The target is rubrerythrin from Acidobacteriaceae.

Target sequence: MNEQTIKNLSTAMHGEAFAYAKYLLFAEHARQNGNTKVADLFESTAKTERFEHFSEEAQLAGLVGSDSDNLKDAIEGESYETETMYREFAQQAKQAGDLEAAKRFEEIRLDEAKHRDAFNAVLNELKK

Starting binder sequence: QITFEGAFEYLEDIIDRAAAAGDDPDEIDRLARRLFEFLKSFFARLRESGLDKDPENAEKAAELNRLGAEYFHYLRFYERIRRRQQQ

Predicted structure:
Amino acid sequence: MNEQTIKNLSTAMHGEAFAYAKYLLFAEHARQNGNTKVADLFESTAKTERFEHFSEEAQLAGLVGSDSDNLKDAIEGESYETETMYREFAQQAKQAGDLEAAKRFEEIRLDEAKHRDAFNAVLNELKK
Amino acid sequence: QITFEGAFEYLEDIIDRAAAAGDDPDEIDRLARRLFEFLKSFFARLRESGLDKDPENAEKAAELNRLGAEYFHYLRFYERIRRRQQQ
């Protein structure tokens, strides 16, 4: 696959993933307001992004491997987010005086560490 | 010595080397791990030195962290595509 096509595929999949999560939040809000028609539309549109667009793009990328490979990938991503990305986000927010954001980034960082540890425990069970 | 210019150049070198690795997903994976360990070490040294508290350095650190996250996640994605193409 050409280098630019790989970059474009990455961009497309990030857009699909972001839209998916956003539309589920919009659907939740609409349901809380009693706007069932709006909620159903956002939910069905989110499913289209997940099943038709994102899944097809993931297949082109070979994103889904064996359970062991997928667990290793998740551990690597959670480790980076825990040990580097969210740590620095929290520190930068604190230094800027954005204390609520700093607190949220640190909470997320700790949750990512719990996910990493859970994935690693399951990976170790598979090796038995 | 901590230099932000050197850190940004290192990230760009890793990306260039991954592209040059072509159909070698194991090399791309090694490059992603090197980027991870480099940034982890760089930010730890920055914090230990207290230089992260300087507003000018804080701005550069924020940009390096954002770019580092983007590049690390891209390299993992790129490794998967190149590995898949070998099947």

All structures and binding effects described here were computed, not measured.

Trial 1 introduced D13R/F36H/K53E/Y78F into the starting binder. Phe36, in helix 2, lay against target Ser79, Tyr80 and Glu83; Tyr78, in helix 3, touched target Ile6 and hydrogen-bonded to Glu3. Asp13 and Lys53 made no lasting contact. With these mutations, the binder was predicted to bind about as before, and the starting design remained the incumbent. His36 gained a hydrogen bond to Glu83 while Phe78 lost the one to Glu3, so the changes may have cancelled.

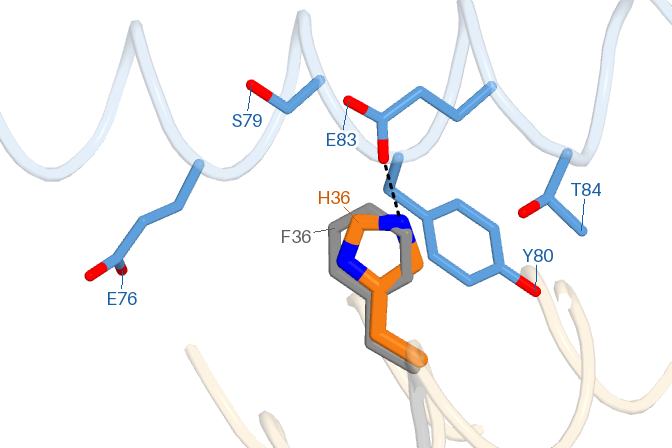
F36H beside target Ser79, Tyr80 and Glu83, with the old side chain gray, the new one orange and target residues blue. Dashes in these pictures mark polar contacts in a single prediction; the discussion ignores those that don't recur across predictions.

Trial 2 paired the same Phe36 replacement with a change at Arg66, which had no steady partner: F36H/R66Q. Modeling suggested that the binder gained affinity, and this became the incumbent. His36 stayed against target Ser79 and Tyr80 and hydrogen-bonded to Glu83, while Gln66 grazed Phe89. Histidine plausibly suits this site by offering both a flat ring and a hydrogen-bond donor, although neither mutation was tested alone.

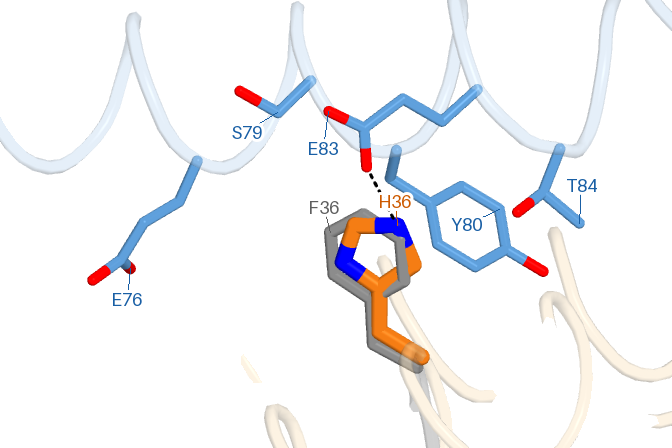
F36H among target Ser79, Tyr80 and Glu83.

Trial 3, H36V/Q85L, replaced that histidine and Gln85, which hydrogen-bonded to the backbone of target Met1. The predicted consequence for complex formation was a large loss. No reliable binding arrangement emerged, so the cause was uncertain, but neither new side chain can form a hydrogen bond.

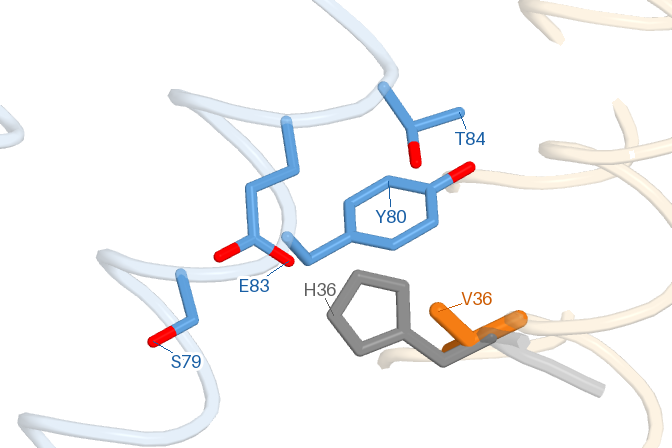
H36V with target Ser79, Tyr80 and Glu83.

Trial 4 tested D52E/R76Y. Asp52, in a loop, hydrogen-bonded to target Gln91 and Gln95; Arg76, in helix 3, formed salt bridges with target Asp73 and Glu76. Computed binding worsened sharply. The binder could not be placed with confidence, but removing a positive charge from between two carboxylates was a plausible cause.

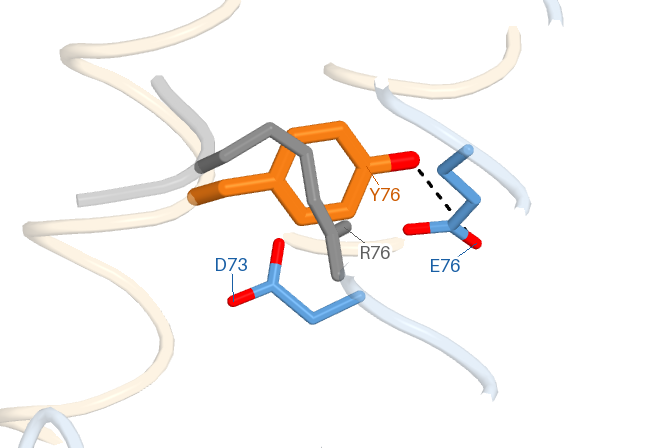
R76Y with target Asp73 and Glu76.

Trial 5 combined R33N/H36Y/H73R/R80I. Besides His36, it altered Arg33, salt-bridged to target Glu76; His73, which brushed target Glu81 and Met85; and Arg80, hydrogen-bonded to target Asn70 and the Leu63 backbone. Against the incumbent, this variant was probably the weaker binder. Arg73 reached target His14 and Ile80 rested on Leu63, but the polar bonds from binder positions 33, 36 and 80 disappeared, which may have outweighed the new packing.

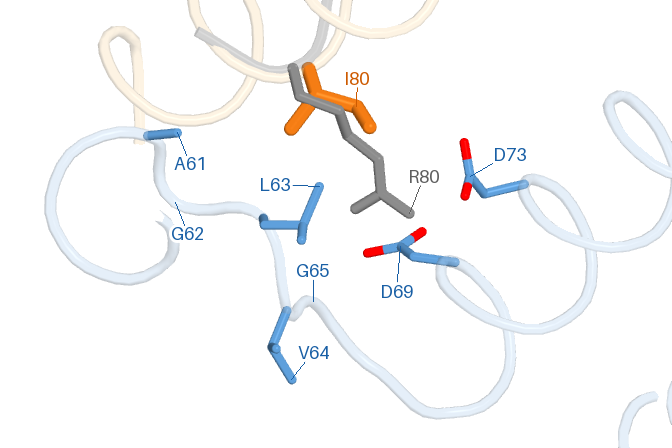
R80I near target Ala61, Gly62 and Leu63.

Trial 6 made E59I/Y78K in helix 3. Glu59 had no steady contact, whereas Tyr78 touched target Glu3 and Ile6. Following these mutations, predicted binding was enhanced, and both were carried forward. Ile59 stayed clear of the target, but Lys78 replaced the hydrogen bond to Glu3 with a salt bridge. That charge pairing was the likelier explanation, though it was not isolated.

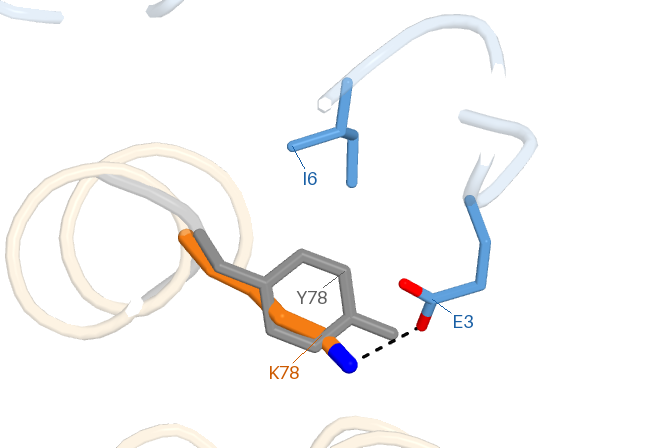
Y78K beside target Glu3 and Ile6.

Trial 7, R33Q/L35E, changed two helix 2 residues that now only skimmed target Glu76 and Tyr80, respectively. The variant was expected to bind more loosely. Contacts hardly changed and did not explain this, although both mutations made the binder more negative near an acidic surface.

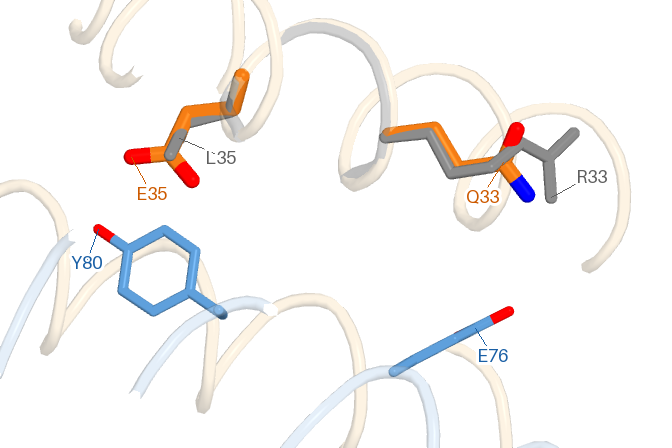
R33Q/L35E with target Glu76 and Tyr80.

Trial 8 tested D23S/R84K. Asp23 lay in a loop without a target partner, and Arg84 leaned on target Gly62. Modeling suggested that the binder retained its affinity, and the incumbent stood. Lys84 kept the Gly62 contact and added hydrogen bonds to the backbone of target Gln59 and Leu60. Such bonds, probably exposed to water, may be worth little.

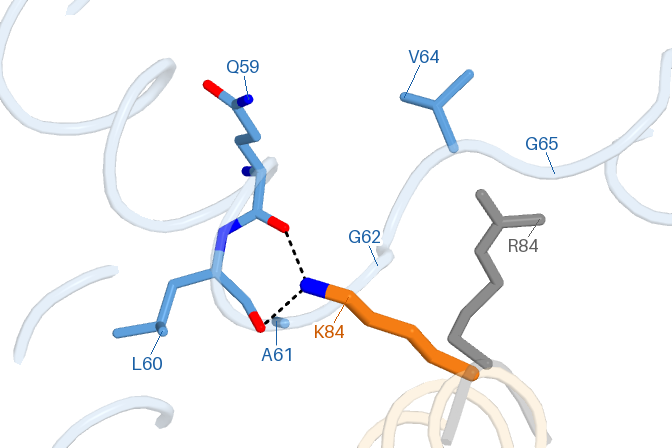
R84K near target Gln59, Leu60 and Gly62.

Trial 9 introduced A44P/H73Q. Ala44, in helix 2, made no lasting contact, while His73 rested against target Glu81. The computed result was a gain in binding, and the variant became the incumbent. Pro44 met target Arg87, Gln73 hydrogen-bonded to target His14, and binder Leu35 settled against Tyr80. Either mutation could have helped, apparently enough to offset the lost bond between binder Asp52 and target Gln91.

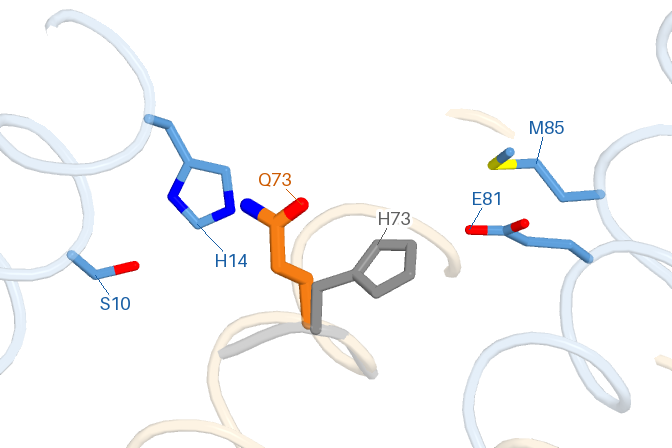
H73Q with target His14 and Glu81.

Trial 10, K40M/R76G, replaced Lys40, which was salt-bridged to target Glu83, and Arg76, the partner of target Asp73 and Glu76. Predicted binding worsened greatly. Met40 still lay against Glu83 and kept a backbone hydrogen bond to target Arg87, but Gly76 contacted nothing steadily. Losing these salt bridges was the likely cause, and glycine may also have destabilized helix 3.

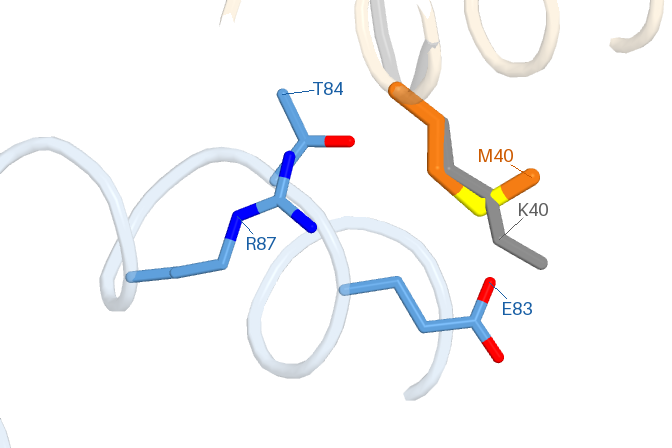
K40M beside target Glu83 and Arg87.

Trial 11 made K40Y/N65K, again removing the lysine paired with target Glu83 and also replacing Asn65, which touched target Glu88. This was probably a much weaker binder than the incumbent. The modeled complex was too uncertain to interpret, but the result was consistent with a need for positive charge at binder position 40.

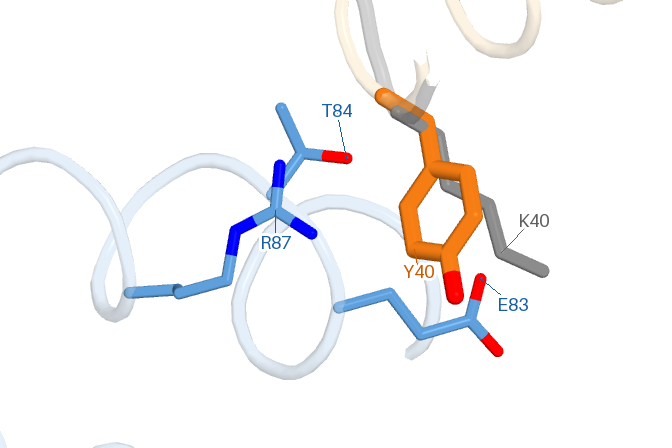
K40Y with target Glu83 and Arg87.

Trial 12 tested A62L/K78R. Ala62 grazed target Gln92, and Lys78 paired with target Glu3. Following these mutations, computed binding was greatly reduced. Yet Leu62 pressed against Gln92, and Arg78 kept the salt bridge while also touching target Ile6. The larger side chains may have shifted the binder, because its Arg76 lost target Glu76, and its Leu35 and Phe43 lost Tyr80 and Thr84, respectively.

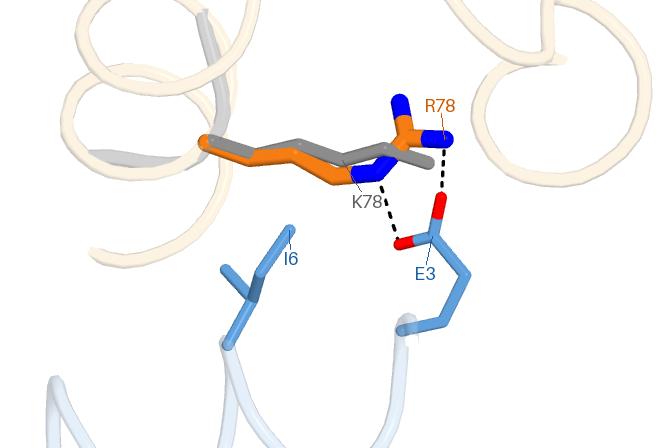
K78R beside target Glu3 and Ile6.

Trial 13 combined P44W/K53S/N65W/Y74Q. Pro44 had touched target Arg87, Lys53 had brushed Gln95, and Asn65 had met Glu88; Tyr74 had covered target Ile6 and Lys7 and hydrogen-bonded to Glu3. The variant was predicted to bind far more loosely. Trp65 spread across target Thr84, Met85, Glu88 and Phe89, but Trp44 and Gln74 made only glancing contacts, and binder His36 lost its bond to Glu83. Added bulk apparently could not replace these interactions.

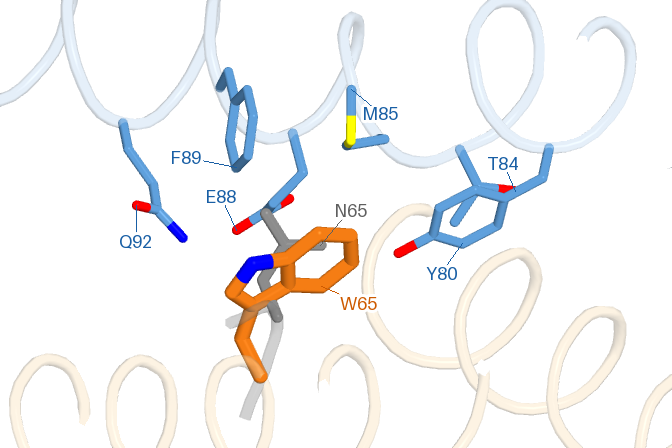
N65W among target Thr84, Met85, Glu88 and Phe89.

Trial 14 introduced L35K/F72D/K78M/R84Y. Leu35 and Phe72 both lay against target Tyr80, with Phe72 also touching Glu76; Lys78 paired with target Glu3, and Arg84 touched Gly62. Modeling suggested that the binder lost much of its affinity. Tyr84 found a hydrogen bond to target Asp69, but binder positions 76, 78 and 82 each lost a salt bridge. Charged side chains were probably also poor neighbors for the Tyr80 ring.

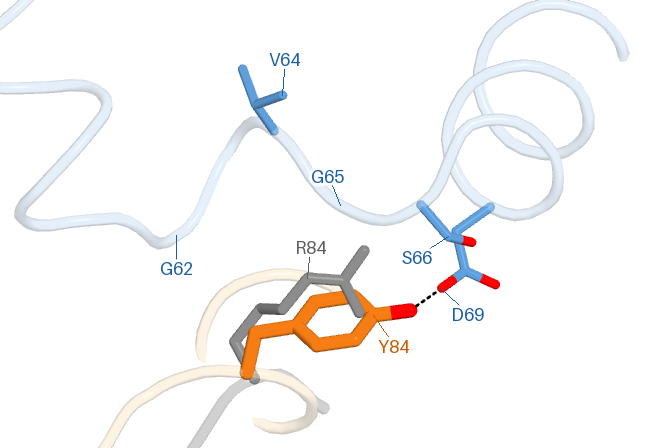
R84Y near target Gly62 and Asp69.

Trial 15, H36E/P44K, replaced the histidine bonded to target Glu83 and the proline against target Arg87. The predicted effect on complex formation was a large loss. Glu36 kept only the Tyr80 contact, and Lys44 had no steady partner. Each mutation put a charge near a like charge on the target, making repulsion a reasonable explanation.

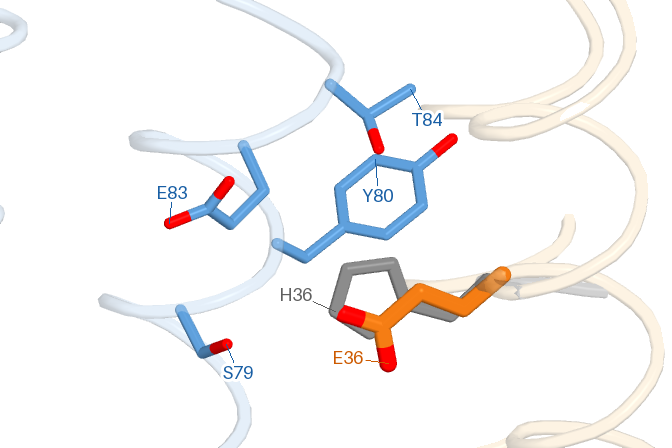
H36E with target Ser79, Tyr80 and Glu83.

Trial 16 made H36F/K78M, changing the partners of target Glu83 and Glu3. Computed binding worsened severely. Phe36 filled its original site without the hydrogen bond, and Met78 only skimmed Glu3 and Ile6. Binder Tyr74 and Arg82 also lost their bonds to Glu3. Nonpolar side chains seemed poor substitutes beside these two glutamates.

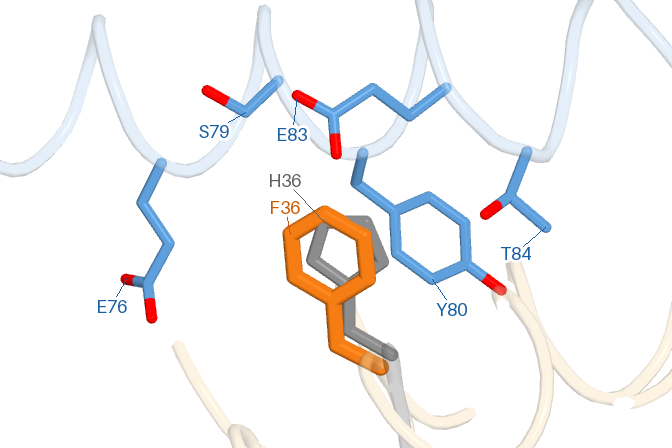
H36F among target Ser79, Tyr80 and Glu83.

Trial 17, H36W/K53S, enlarged the ring beside target Ser79, Tyr80 and Glu83 and shortened the lysine that brushed target Gln95. The variant was probably a weaker binder than the incumbent. Trp36 made broader contact but hydrogen-bonded to target Thr84 instead of Glu83, and Ser53 no longer reached the target. The identity of the bonding partner may have mattered more than contact area.

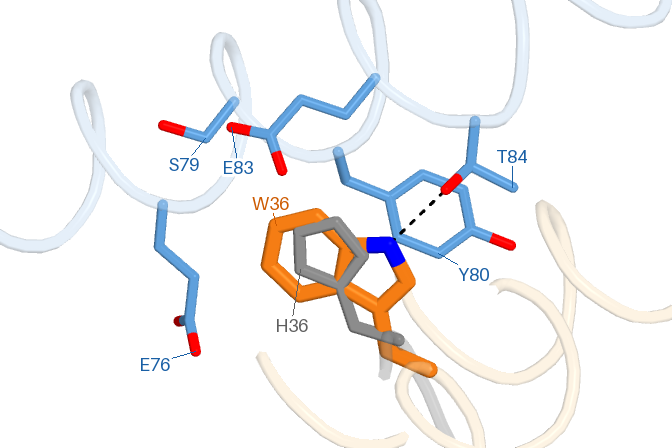
H36W with target Tyr80, Glu83 and Thr84.

Trial 18 combined S41D/A58R/I59R/I81V. Ser41 and Ile59 had no steady contacts, Ala58 grazed target Gln95, and Ile81 sat against target Met1, Ile6 and Ala61. Following these mutations, predicted binding was enhanced, and this became the incumbent. Arg58 lay along Gln95, Val81 kept the same neighbors, and binder Gln85 came against Met1; Asp41 and Arg59 stayed clear. A closer fit or added positive charge may have helped, but no single mutation could be credited.

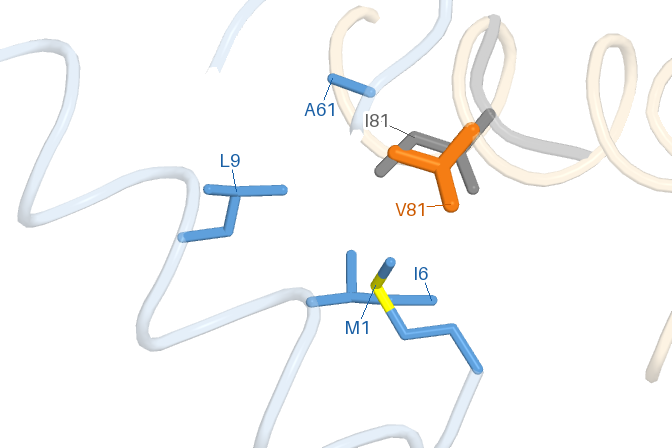
I81V among target Met1, Ile6 and Ala61.

Trial 19 tested L35Y/H36D, changing two residues that touched target Tyr80, with His36 also contacting Ser79 and Glu83. The variant was expected to bind far more loosely. Tyr35 lost contact, and Asp36 retained only Tyr80. Like glutamate earlier, aspartate here was probably repelled by Glu83.

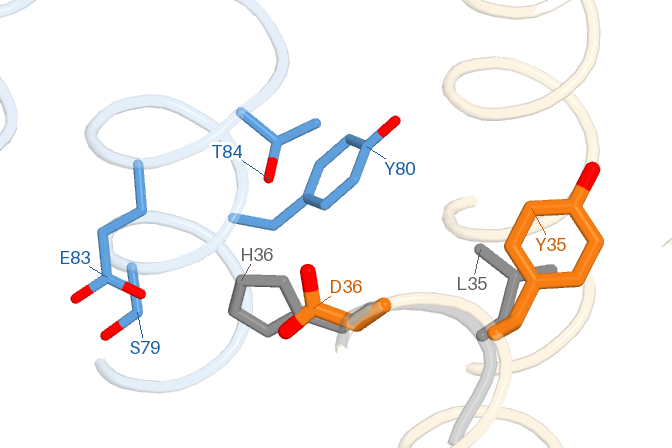
L35Y/H36D with target Ser79, Tyr80 and Glu83.

The best design overall came from trial 18 and was predicted to bind far better than the start, with a confidently modeled interface. It carried F36H/S41D/A44P/A58R/E59R/R66Q/H73Q/Y78K/I81V.

Final binder sequence: QITFEGAFEYLEDIIDRAAAAGDDPDEIDRLARRLHEFLKDFFPRLRESGLDKDPENRRKAAELNQLGAEYFQYLRFKERVRRRQQQ

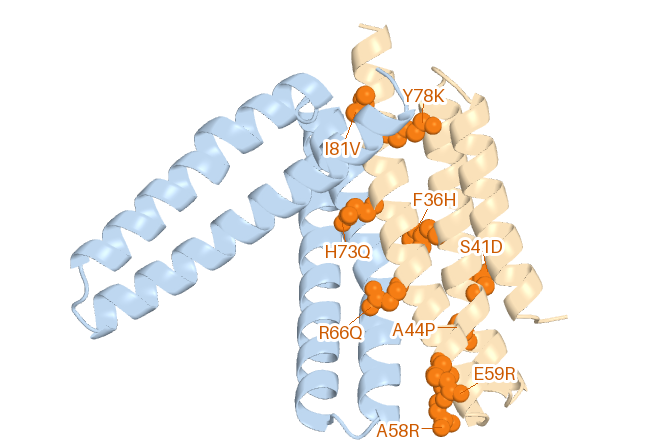
The final complex, with the target pale blue, the binder pale orange and side chains that differ from the start as orange spheres.

The predictions favored a binder that answers this target's acidic residues with positive charges and hydrogen-bond donors. Binder His36 and Lys40 served target Glu83; Arg76 served Asp73 and, with Arg33, Glu76; and Tyr74, Lys78 and Arg82 surrounded Glu3. The best design also used Gln73 to hydrogen-bond to target His14, and Arg80 to bond to Asn70 and the Leu63 backbone.

Nonpolar side chains completed the modeled interface: binder Leu35 and Phe72 against target Tyr80, Phe43 against Thr84 and Glu88, Pro44 against Arg87, and Phe77 and Val81 on the patch around Ile6 and Ala61. Phe43 and Phe77 were never varied, so their importance was inferred from contacts alone.

Because mutations always came in groups, preferences at single positions remained tentative. The predictions nevertheless disfavored replacing His36, especially with an acid, and removing the positive charge at binder position 40, 76 or 78. They also disfavored larger side chains that gained local contacts while established polar bonds were lost.